# Substitutions in a minibinder against an archaeal PemK/MazF family toxin

The target was a type II toxin-antitoxin system PemK/MazF family toxin from Archaea.

Target sequence: MTMMMPGKKHEFGDVVLVDAQFIDRKESKVRPALVLYSEQGNTAVSAITSNPTRRGIPLTKKEGAVLDSIIKINYLFTIPDSFVIRQLFTVGYQKREMIKSAFLKRLHRKS

Starting minibinder sequence: MSRAERERELKRAIIAFLIALFSSGPRPSPEERARHRRLFREMLEAFRRAGFPEPHSEVILDD

Computed backbone of the complex, before any changes:
């Protein structure tokens, strides 16, 4: 019996690598994602892309990304915790507040 | 219930959860945490009812 790390419950603001095979269903892909919430073995994430033509919240190299990227706030997954491969970094408090505001603004604009 | 109705229900569940989550401060009260857990579980159930494959689901929120 071996306990898998990342081990810890992830929290909003953690940027993680996830196994995206269930999202895609055709092949295993590793991609970065922003943790929104984790509860009892399941984690909700928002996808991150380096595609510069996508709309979303910037996530820069200065903030910890390997490449300047976009958090896709219109894209939500839920995955089992076992599909979180590892944590890359955690965004700072100011960035977490910006992300929350962007989500709330979009959600209140509409259903 | 139709697929379209299940998808609308799912989107409402996602929105309710995210609003509750992101309207809380960085140290939510025990009552706020309980509400987040309940709404999260309701969202996961709505994913299942909408026919998304387990153990994960993907939804594109509209503008």
């Amino acid at each position: 019996m071996t306990m898998m790390m990342p081990g810890k419950k992830h929290e909003f603001g953690d940027v993680v690598l996830v196994d995206a095979q269930f999202i895609d269903r055709k092949e295993s892909k590793v991609r970065p994602a922003l943790v929104l919430y984790s509860e009892q073995g399941n984690t909700a994430v928002s996808a991150i892309t380096s595609n510069p033509t996508r709309r979303g919240i910037p996530l820069t190299k200065k903030e910890g990304a390997v490449l300047d990227s976009i958090i896709k706030i219109n894209y939500l997954f839920t995955i089992p915790d076992s599909f979180v491969i590892r944590q890359l970094f955690t965004v700072g408090y100011q960035k977490r507040e910006m992300i929350k505001s962007a989500f709330l603004k979009r959600l209140h604009r509409k259903s | 219930m139709s697929r379209a109705e299940r998808e609308r229900e799912l989107k409402r569940a996602i929105i309710a959860f995210l609003i509750a989550l992101f309207s809380s401060g960085p140290r939510p009260s025990p009552e706020e945490r309980a509400r987040h857990r309940r709404l999260f579980r309701e969202m996961l159930e709505a994913f299942r009812r909408a026919g998304f494959p387990e153990p994960h689901s993907e939804v594109i929120l509209d503008d």

All structures and binding outcomes described here were predicted by computer, not measured.

## Trial 1: L21M, V59I, D63Y

L21M, V59I and D63Y left predicted affinity about level, so the starting sequence remained the working design. In the binder's first helix, M21 reached target L36 as well as Y37, while I59 kept its strand's backbone hydrogen bond to target L76. At the binder's C-terminus, Y63 traded a salt bridge with target R106 for packing against N74, R106 and L107 and a hydrogen bond to the I73 backbone, apparently an even exchange.

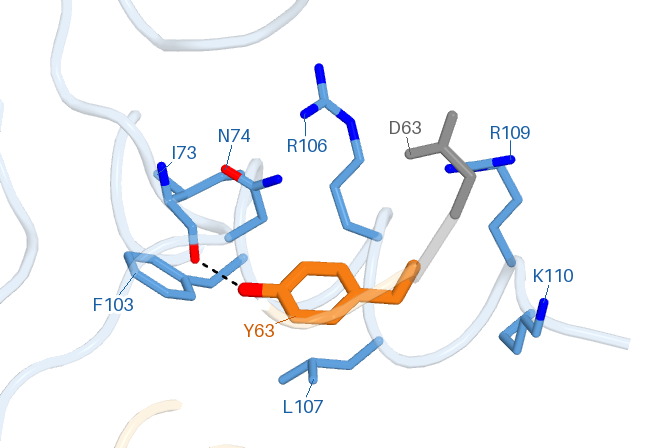
Binder substitution D63Y is shown near target I73, N74, R106 and L107, with the old side chain gray, the new one orange and the target's residues blue. Here and below, any dashes link polar atoms that lie close in one sampled model; the description keeps to bonds found in a majority of the models.

## Trial 2: I19V, L21H, F22I, P53A

With I19V, L21H, F22I and P53A, the design was far less likely to bind, by the model, and could not be placed reliably. The first-helix substitutions altered residues that had lain against target L107, Y37 and the pocket formed by F12, K100, F103 and L104. Smaller or more polar side chains may have covered this largely hydrophobic surface poorly.

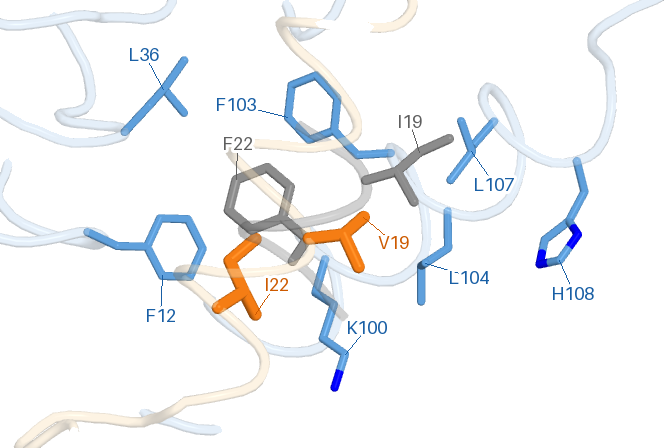
Binder F22I and I19V are shown with target F12, F103, L104 and L107.

## Trial 3: S23V, P55I, D62H

S23V, P55I and D62H made little difference to the prediction and were not retained. Binder V23 settled against target L104, and I55, in the loop before the strand, reached target F83 in addition to P80. These hydrophobic gains may have been offset by the loss of binder backbone hydrogen bonds to target R106 and K100.

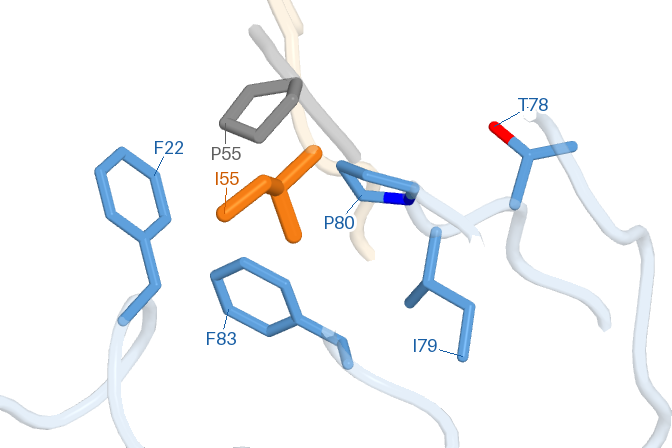
Binder P55I is shown beside target P80 and F83.

## Trial 4: E9L, I19K, V59I

After E9L, I19K and V59I, the design ranked much as before, and the working design stood. Binder position 9 stayed outside the interface, and I59 again preserved the strand pairing. Binder K19 lost target H108 but still touched L107, plausibly through the nonpolar stem of the lysine.

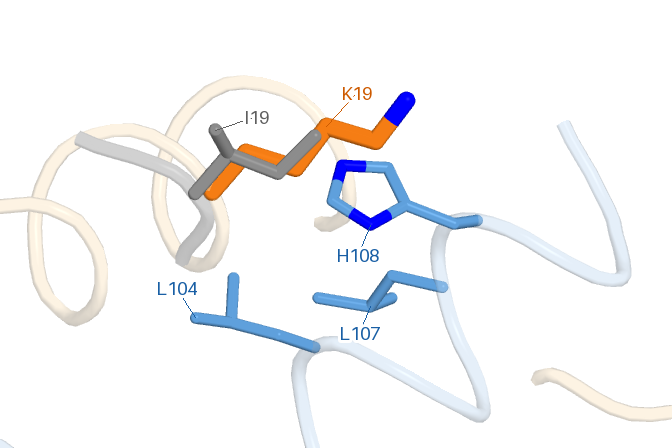
Binder I19K is shown with target L104, L107 and H108.

## Trial 5: I19V, S57D, E58R

I19V, S57D and E58R left the modelled interaction essentially unchanged and were set aside. Binder V19 retained target L107, suggesting that valine alone did not explain trial 2. Binder D57 and R58 only grazed the target, but the backbone hydrogen bond to target T78 passed from binder position 57 to H56, so the strand seemed to adjust.

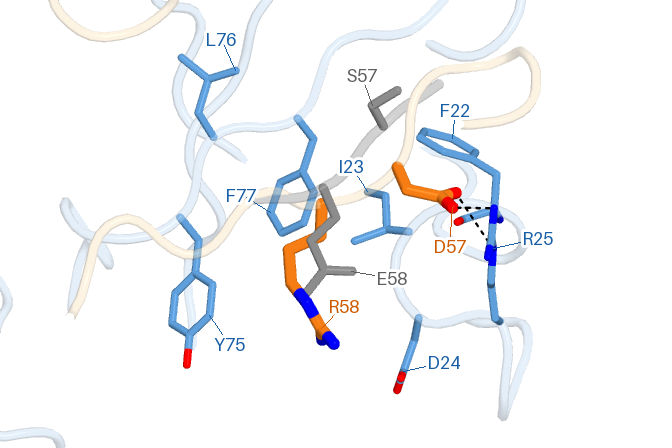
Binder S57D and E58R are shown near target F22, Y75, L76 and F77.

## Trial 6: I19H, S24Q, H36F, S57Q

The combination of I19H, S24Q, H36F and S57Q came out far behind in the prediction. Binder H19 and F36 only brushed target L107 and Y37, respectively, and Q24 lost the backbone hydrogen bond to target K100. Binder Q57 still paired with target T78, which pointed to a loosening of the helices more than the strand.

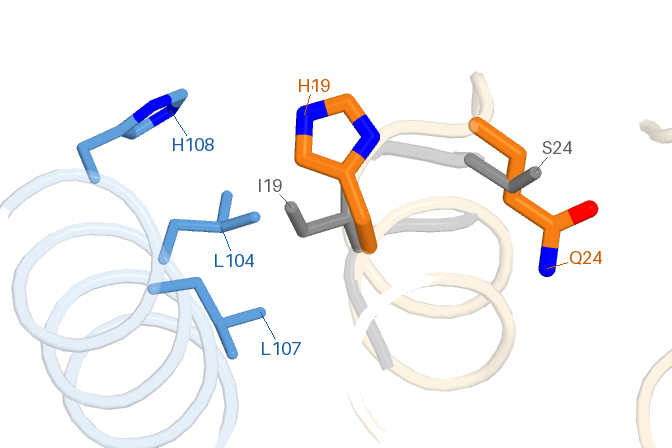
Binder I19H and S24Q are shown with target L104, L107 and H108.

## Trial 7: F22G, R37P, D63Y

For F22G, R37P and D63Y, predicted affinity was lower. Glycine at binder position 22 vacated the pocket around target F12 and F103, and proline in the second helix lost the backbone hydrogen bond to target Y37. Both residues also tend to destabilize helices. Binder Y63 repeated its contacts from trial 1, making it the least likely cause.

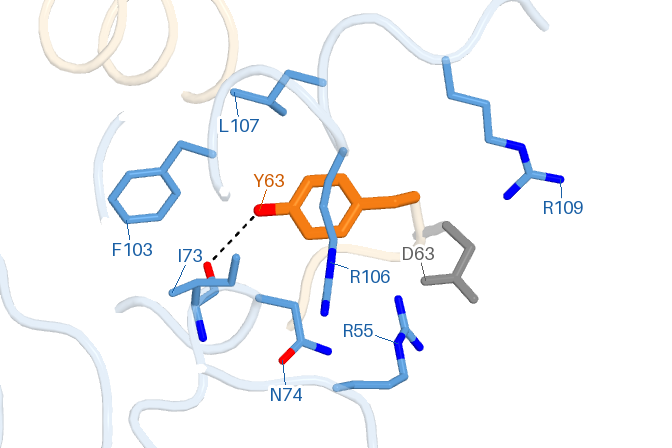
Binder D63Y is shown among target I73, N74, R106 and L107.

## Trial 8: F17V, L18W, I19W, H56W

With F17V, L18W, I19W and H56W, the modelled interaction got weaker. Binder V17 no longer reached target Y37, and W18 turned from target F103 and L107 toward L36, Y37 and A44. The other tryptophans found hydrophobic partners, but binder F40 and L44 lost target N42, suggesting that the added bulk displaced the second helix.

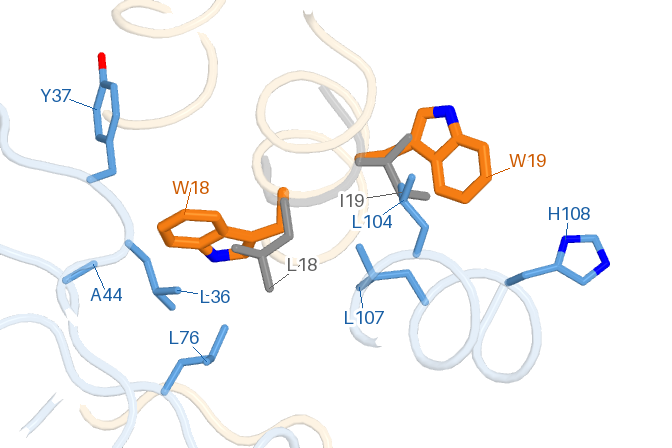
Binder L18W and I19W are shown with target L36, Y37, L76 and L107.

## Trial 9: I14A, F22L, E54P, E58Q

The variant carrying I14A, F22L, E54P and E58Q ranked better and became the working design. Binder L22 occupied the same pocket as the phenylalanine, while A14 remained marginal. In the binder's loop, P54 gained contact with target P80; in its strand, Q58 lost a hydrogen bond to target Y75 but kept packing against Y75 and F77. A better pocket fit or a stiffer loop could have helped, although no substitution was isolated.

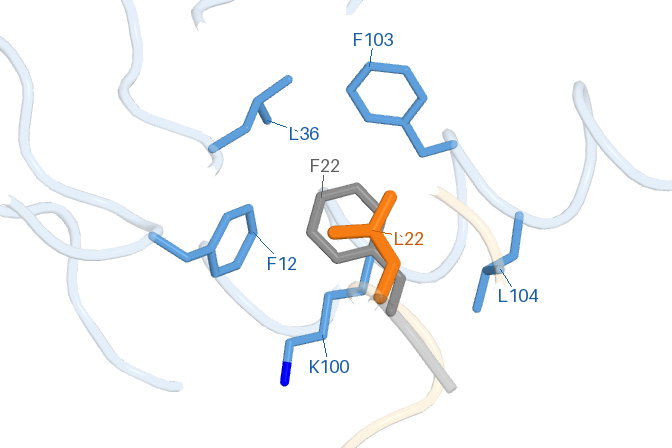
Binder F22L is shown with target F12, K100, F103 and L104.

## Trial 10: L22F, G25A, F40I, D62N

L22F, G25A, F40I and D62N made binding much less likely, by the model. The restored binder F22 made the same contacts as in the starting design, so it seemed an insufficient explanation. In the second helix, the smaller I40 lost target N42, and the backbone hydrogen bonds from binder S24 and R37 to target K100 and Y37 disappeared.

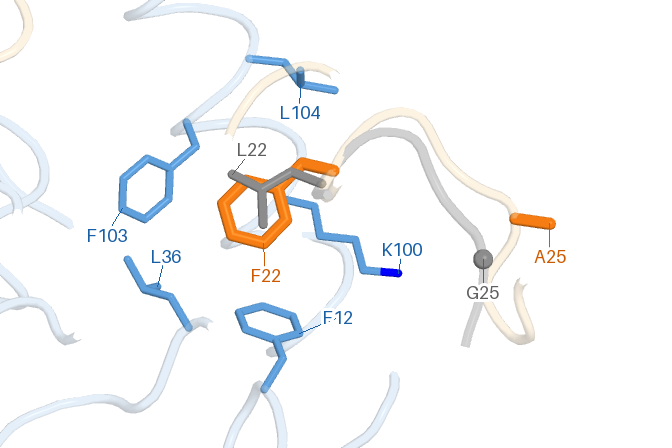
Binder L22F and G25A are shown near target F12, K100, F103 and L104.

## Trial 11: L22M, F40M, S57V, L61N

Predicted affinity was much lower with L22M, F40M, S57V and L61N. Binder M22 still filled the pocket, while M40 lost target E39. The clearest change lay along the strand, where binder positions 57, 59 and 61 lost their backbone hydrogen bonds to target T78, L76 and N74. Replacing the leucine with a polar asparagine may have helped release the strand's end.

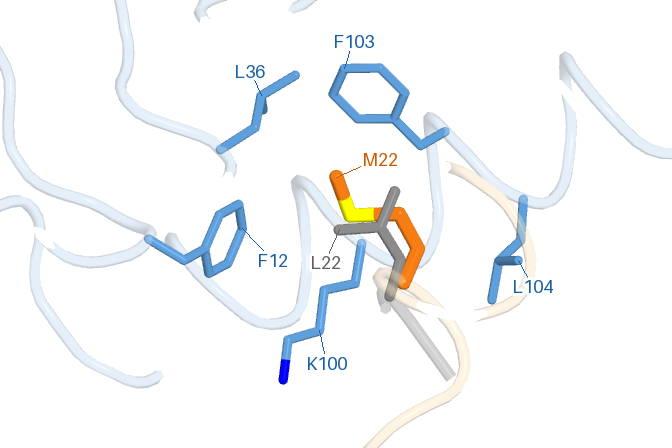
Binder L22M is shown with target F12, L36, F103 and L104.

## Trial 12: S24W, F40I, S57Y

S24W, F40I and S57Y ranked far worse, with no dependable arrangement of the complex. Large aromatics had replaced the binder serines that hydrogen-bonded to target K100 and T78, and position 40 had again lost its ring beside target Y37. Crowding and poorer packing were both plausible causes.

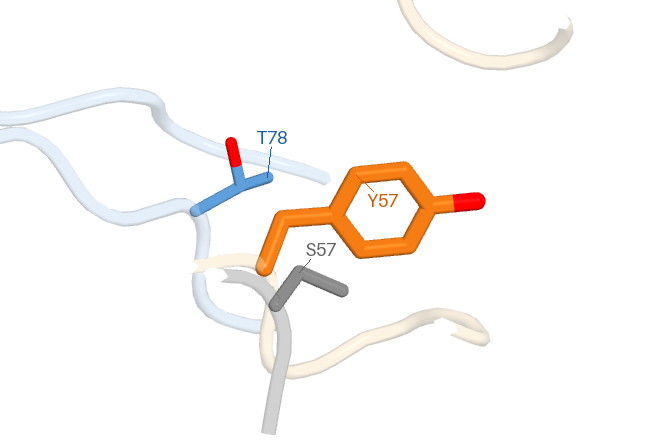
Binder S57Y is shown beside target T78.

## Trial 13: I15M, L22E, R37N, D63P

Introducing I15M, L22E, R37N and D63P greatly weakened the modelled interaction and left the binder's position uncertain. Binder I15 had contacted target L107, and R37 had met target Y37 and E39. The likeliest liability was glutamate at binder position 22, since burying a charge beside target F12, F103 and L104 would be costly.

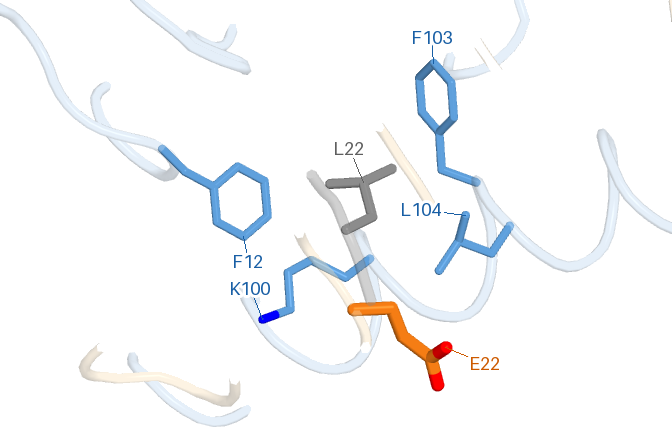
Binder L22E is shown with target F12, K100, F103 and L104.

## Trial 14: I15Y, L22W, H36M, L44N

The design with I15Y, L22W, H36M and L44N fell far behind in the prediction and had no well-defined binding mode. Tryptophan may have been too large for the pocket that held binder L22. Asparagine also removed a nonpolar side chain from the second helix, where binder L44 had rested against target N42 and T78.

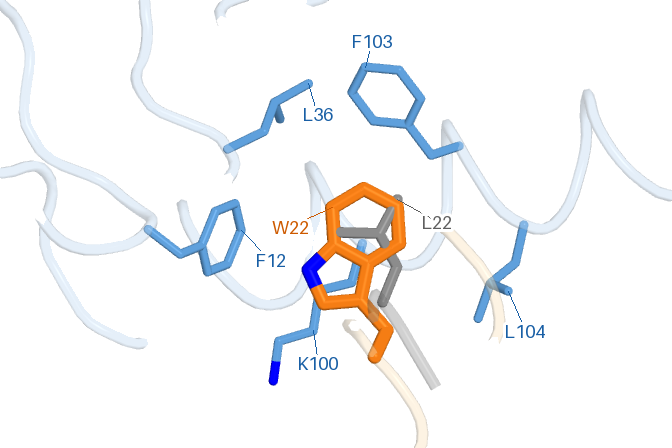
Binder L22W is shown with target F12, L36, F103 and L104.

## Trial 15: L21I, Q58L, I60F

L21I, Q58L and I60F ranked about level with the working design, which was kept. Binder I21 preserved contact with target L36 and Y37. The strand shifted register, so that binder L58 and F60 now paired with target L76 and N74, and the new ring reached target F103 and L107. Loss of the hydrogen bonds from binder S57 to target T78 may have cancelled that gain.

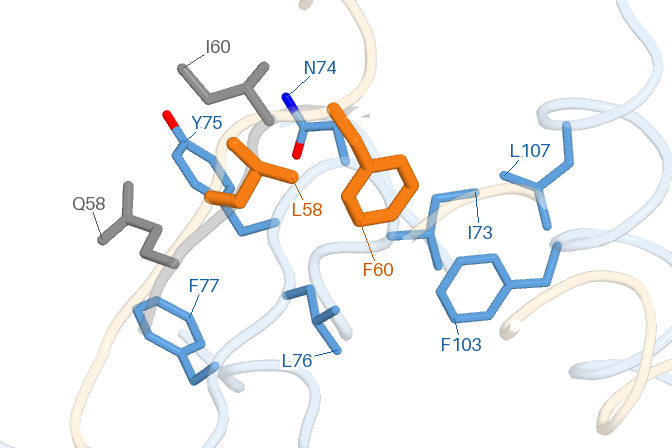
Binder I60F and Q58L are shown with target N74, L76, F103 and L107.

## Trial 16: R3Q, P55D, I60D

With R3Q, P55D and I60D, predicted affinity was higher, and all three passed into the working design. Binder Q3 lay away from the interface, while D55 and D60 kept their predecessors' contacts with target P80 and F83, and with Y75, respectively. Elsewhere, binder L18 and F47 regained target L76, and H56 met target R25. The added negative charge may have suited the target's basic residues, but the contacts did not clearly explain the improvement.

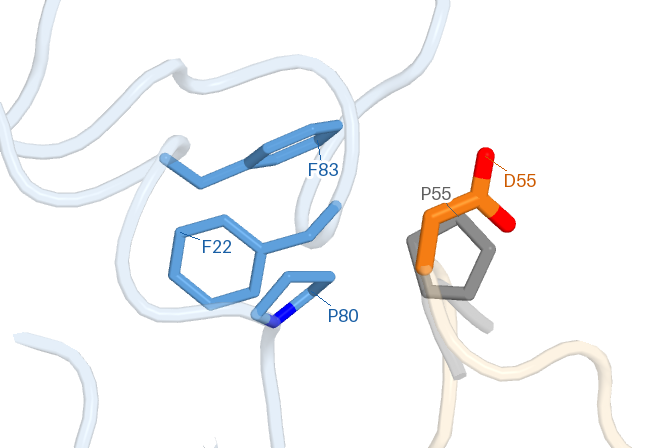
Binder P55D is shown near target F22, P80 and F83.

## Trial 17: M43P, Q58M, L61E

M43P, Q58M and L61E left the design far less likely to bind, by the model, and no reliable complex emerged. Proline probably distorted the second helix where binder M43 had touched target L76. Glutamate put a charge where binder L61 had lain against target N74, Y75 and L107.

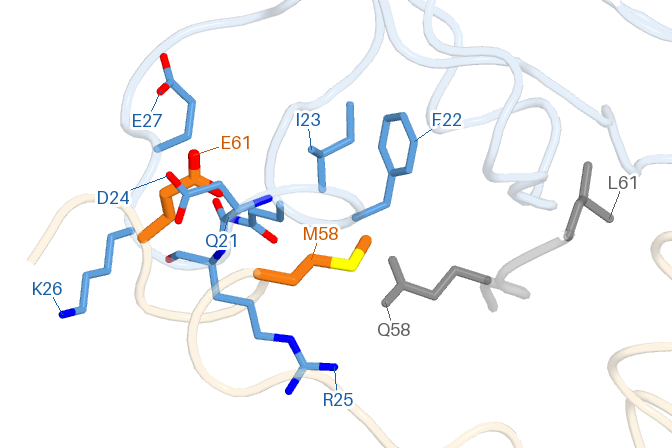
Binder L61E and Q58M are shown with target Q21 through E27, with the variant laid onto the earlier design's pose.

## Trial 18: L21H, F40I, F47Y, L61F

For L21H, F40I, F47Y and L61F, the modelled interaction got much weaker. Binder F61 extended to target L76 and F103, and H21 hydrogen-bonded to the backbone of target L36. However, binder I40 lost target Y37 and N42, H36 also left Y37, and Y47 only skimmed target L76 and T78. The second helix's weaker seating probably outweighed the new contacts.

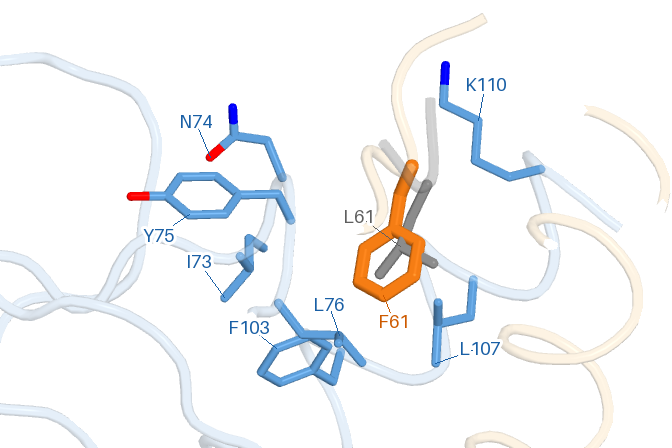
Binder L61F is shown with target N74, Y75, L76, F103 and L107.

## Trial 19: F17L, F40E, L44F, D63E

F17L, F40E, L44F and D63E ranked far worse, and the binder could not be docked with confidence. The binder phenylalanines that had contacted target Y37 were both removed. The glutamate at binder position 40 might also have been repelled by target E39, while F44 may have crowded target N42 and T78.

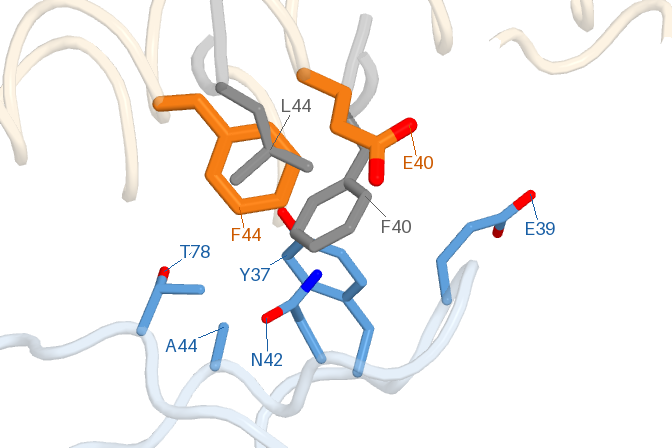
Binder F40E and L44F are shown with target Y37, E39, N42 and T78.

## The final design and the target's preferences

The best design overall came from trial 16 and carried R3Q, I14A, F22L, E54P, P55D, E58Q and I60D. It ranked better than the start, with a confidently predicted interface.

Final sequence: MSQAERERELKRAAIAFLIALLSSGPRPSPEERARHRRLFREMLEAFRRAGFPPDHSQVDLDD

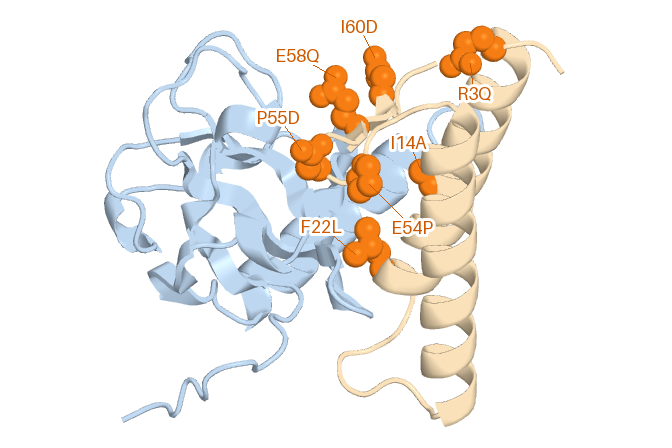
The whole final complex is shown with the target pale blue, the binder pale orange and side chains that differ from the start as orange spheres.

Because substitutions always came in groups, preferences at single positions remained inferences. The predictions favored a hydrophobic first helix, with binder I15, L18 and I19 against target L107, F17 and an aliphatic residue at 21 against target Y37, and L22 in the pocket of target F12, K100, F103 and L104. In the second helix, they favored F40 against target Y37, E39 and N42, supported by L44 and F47 near target T78. Every variant that replaced binder F40 ranked far worse.

The predictions also favored a binder strand pairing with target T78, L76 and N74, with a small residue at 57 and leucine at 61. Binder positions 55, 58 and 60 accepted varied chemistry, including aspartate at 55 and 60, and the final design's D62 formed salt bridges with target R106 and R109. Features to avoid, by the model, were glycine, glutamate or tryptophan at binder position 22, histidine at 21, proline within the second helix, bulky replacements for S24 or S57, and polar replacements for L44 or L61.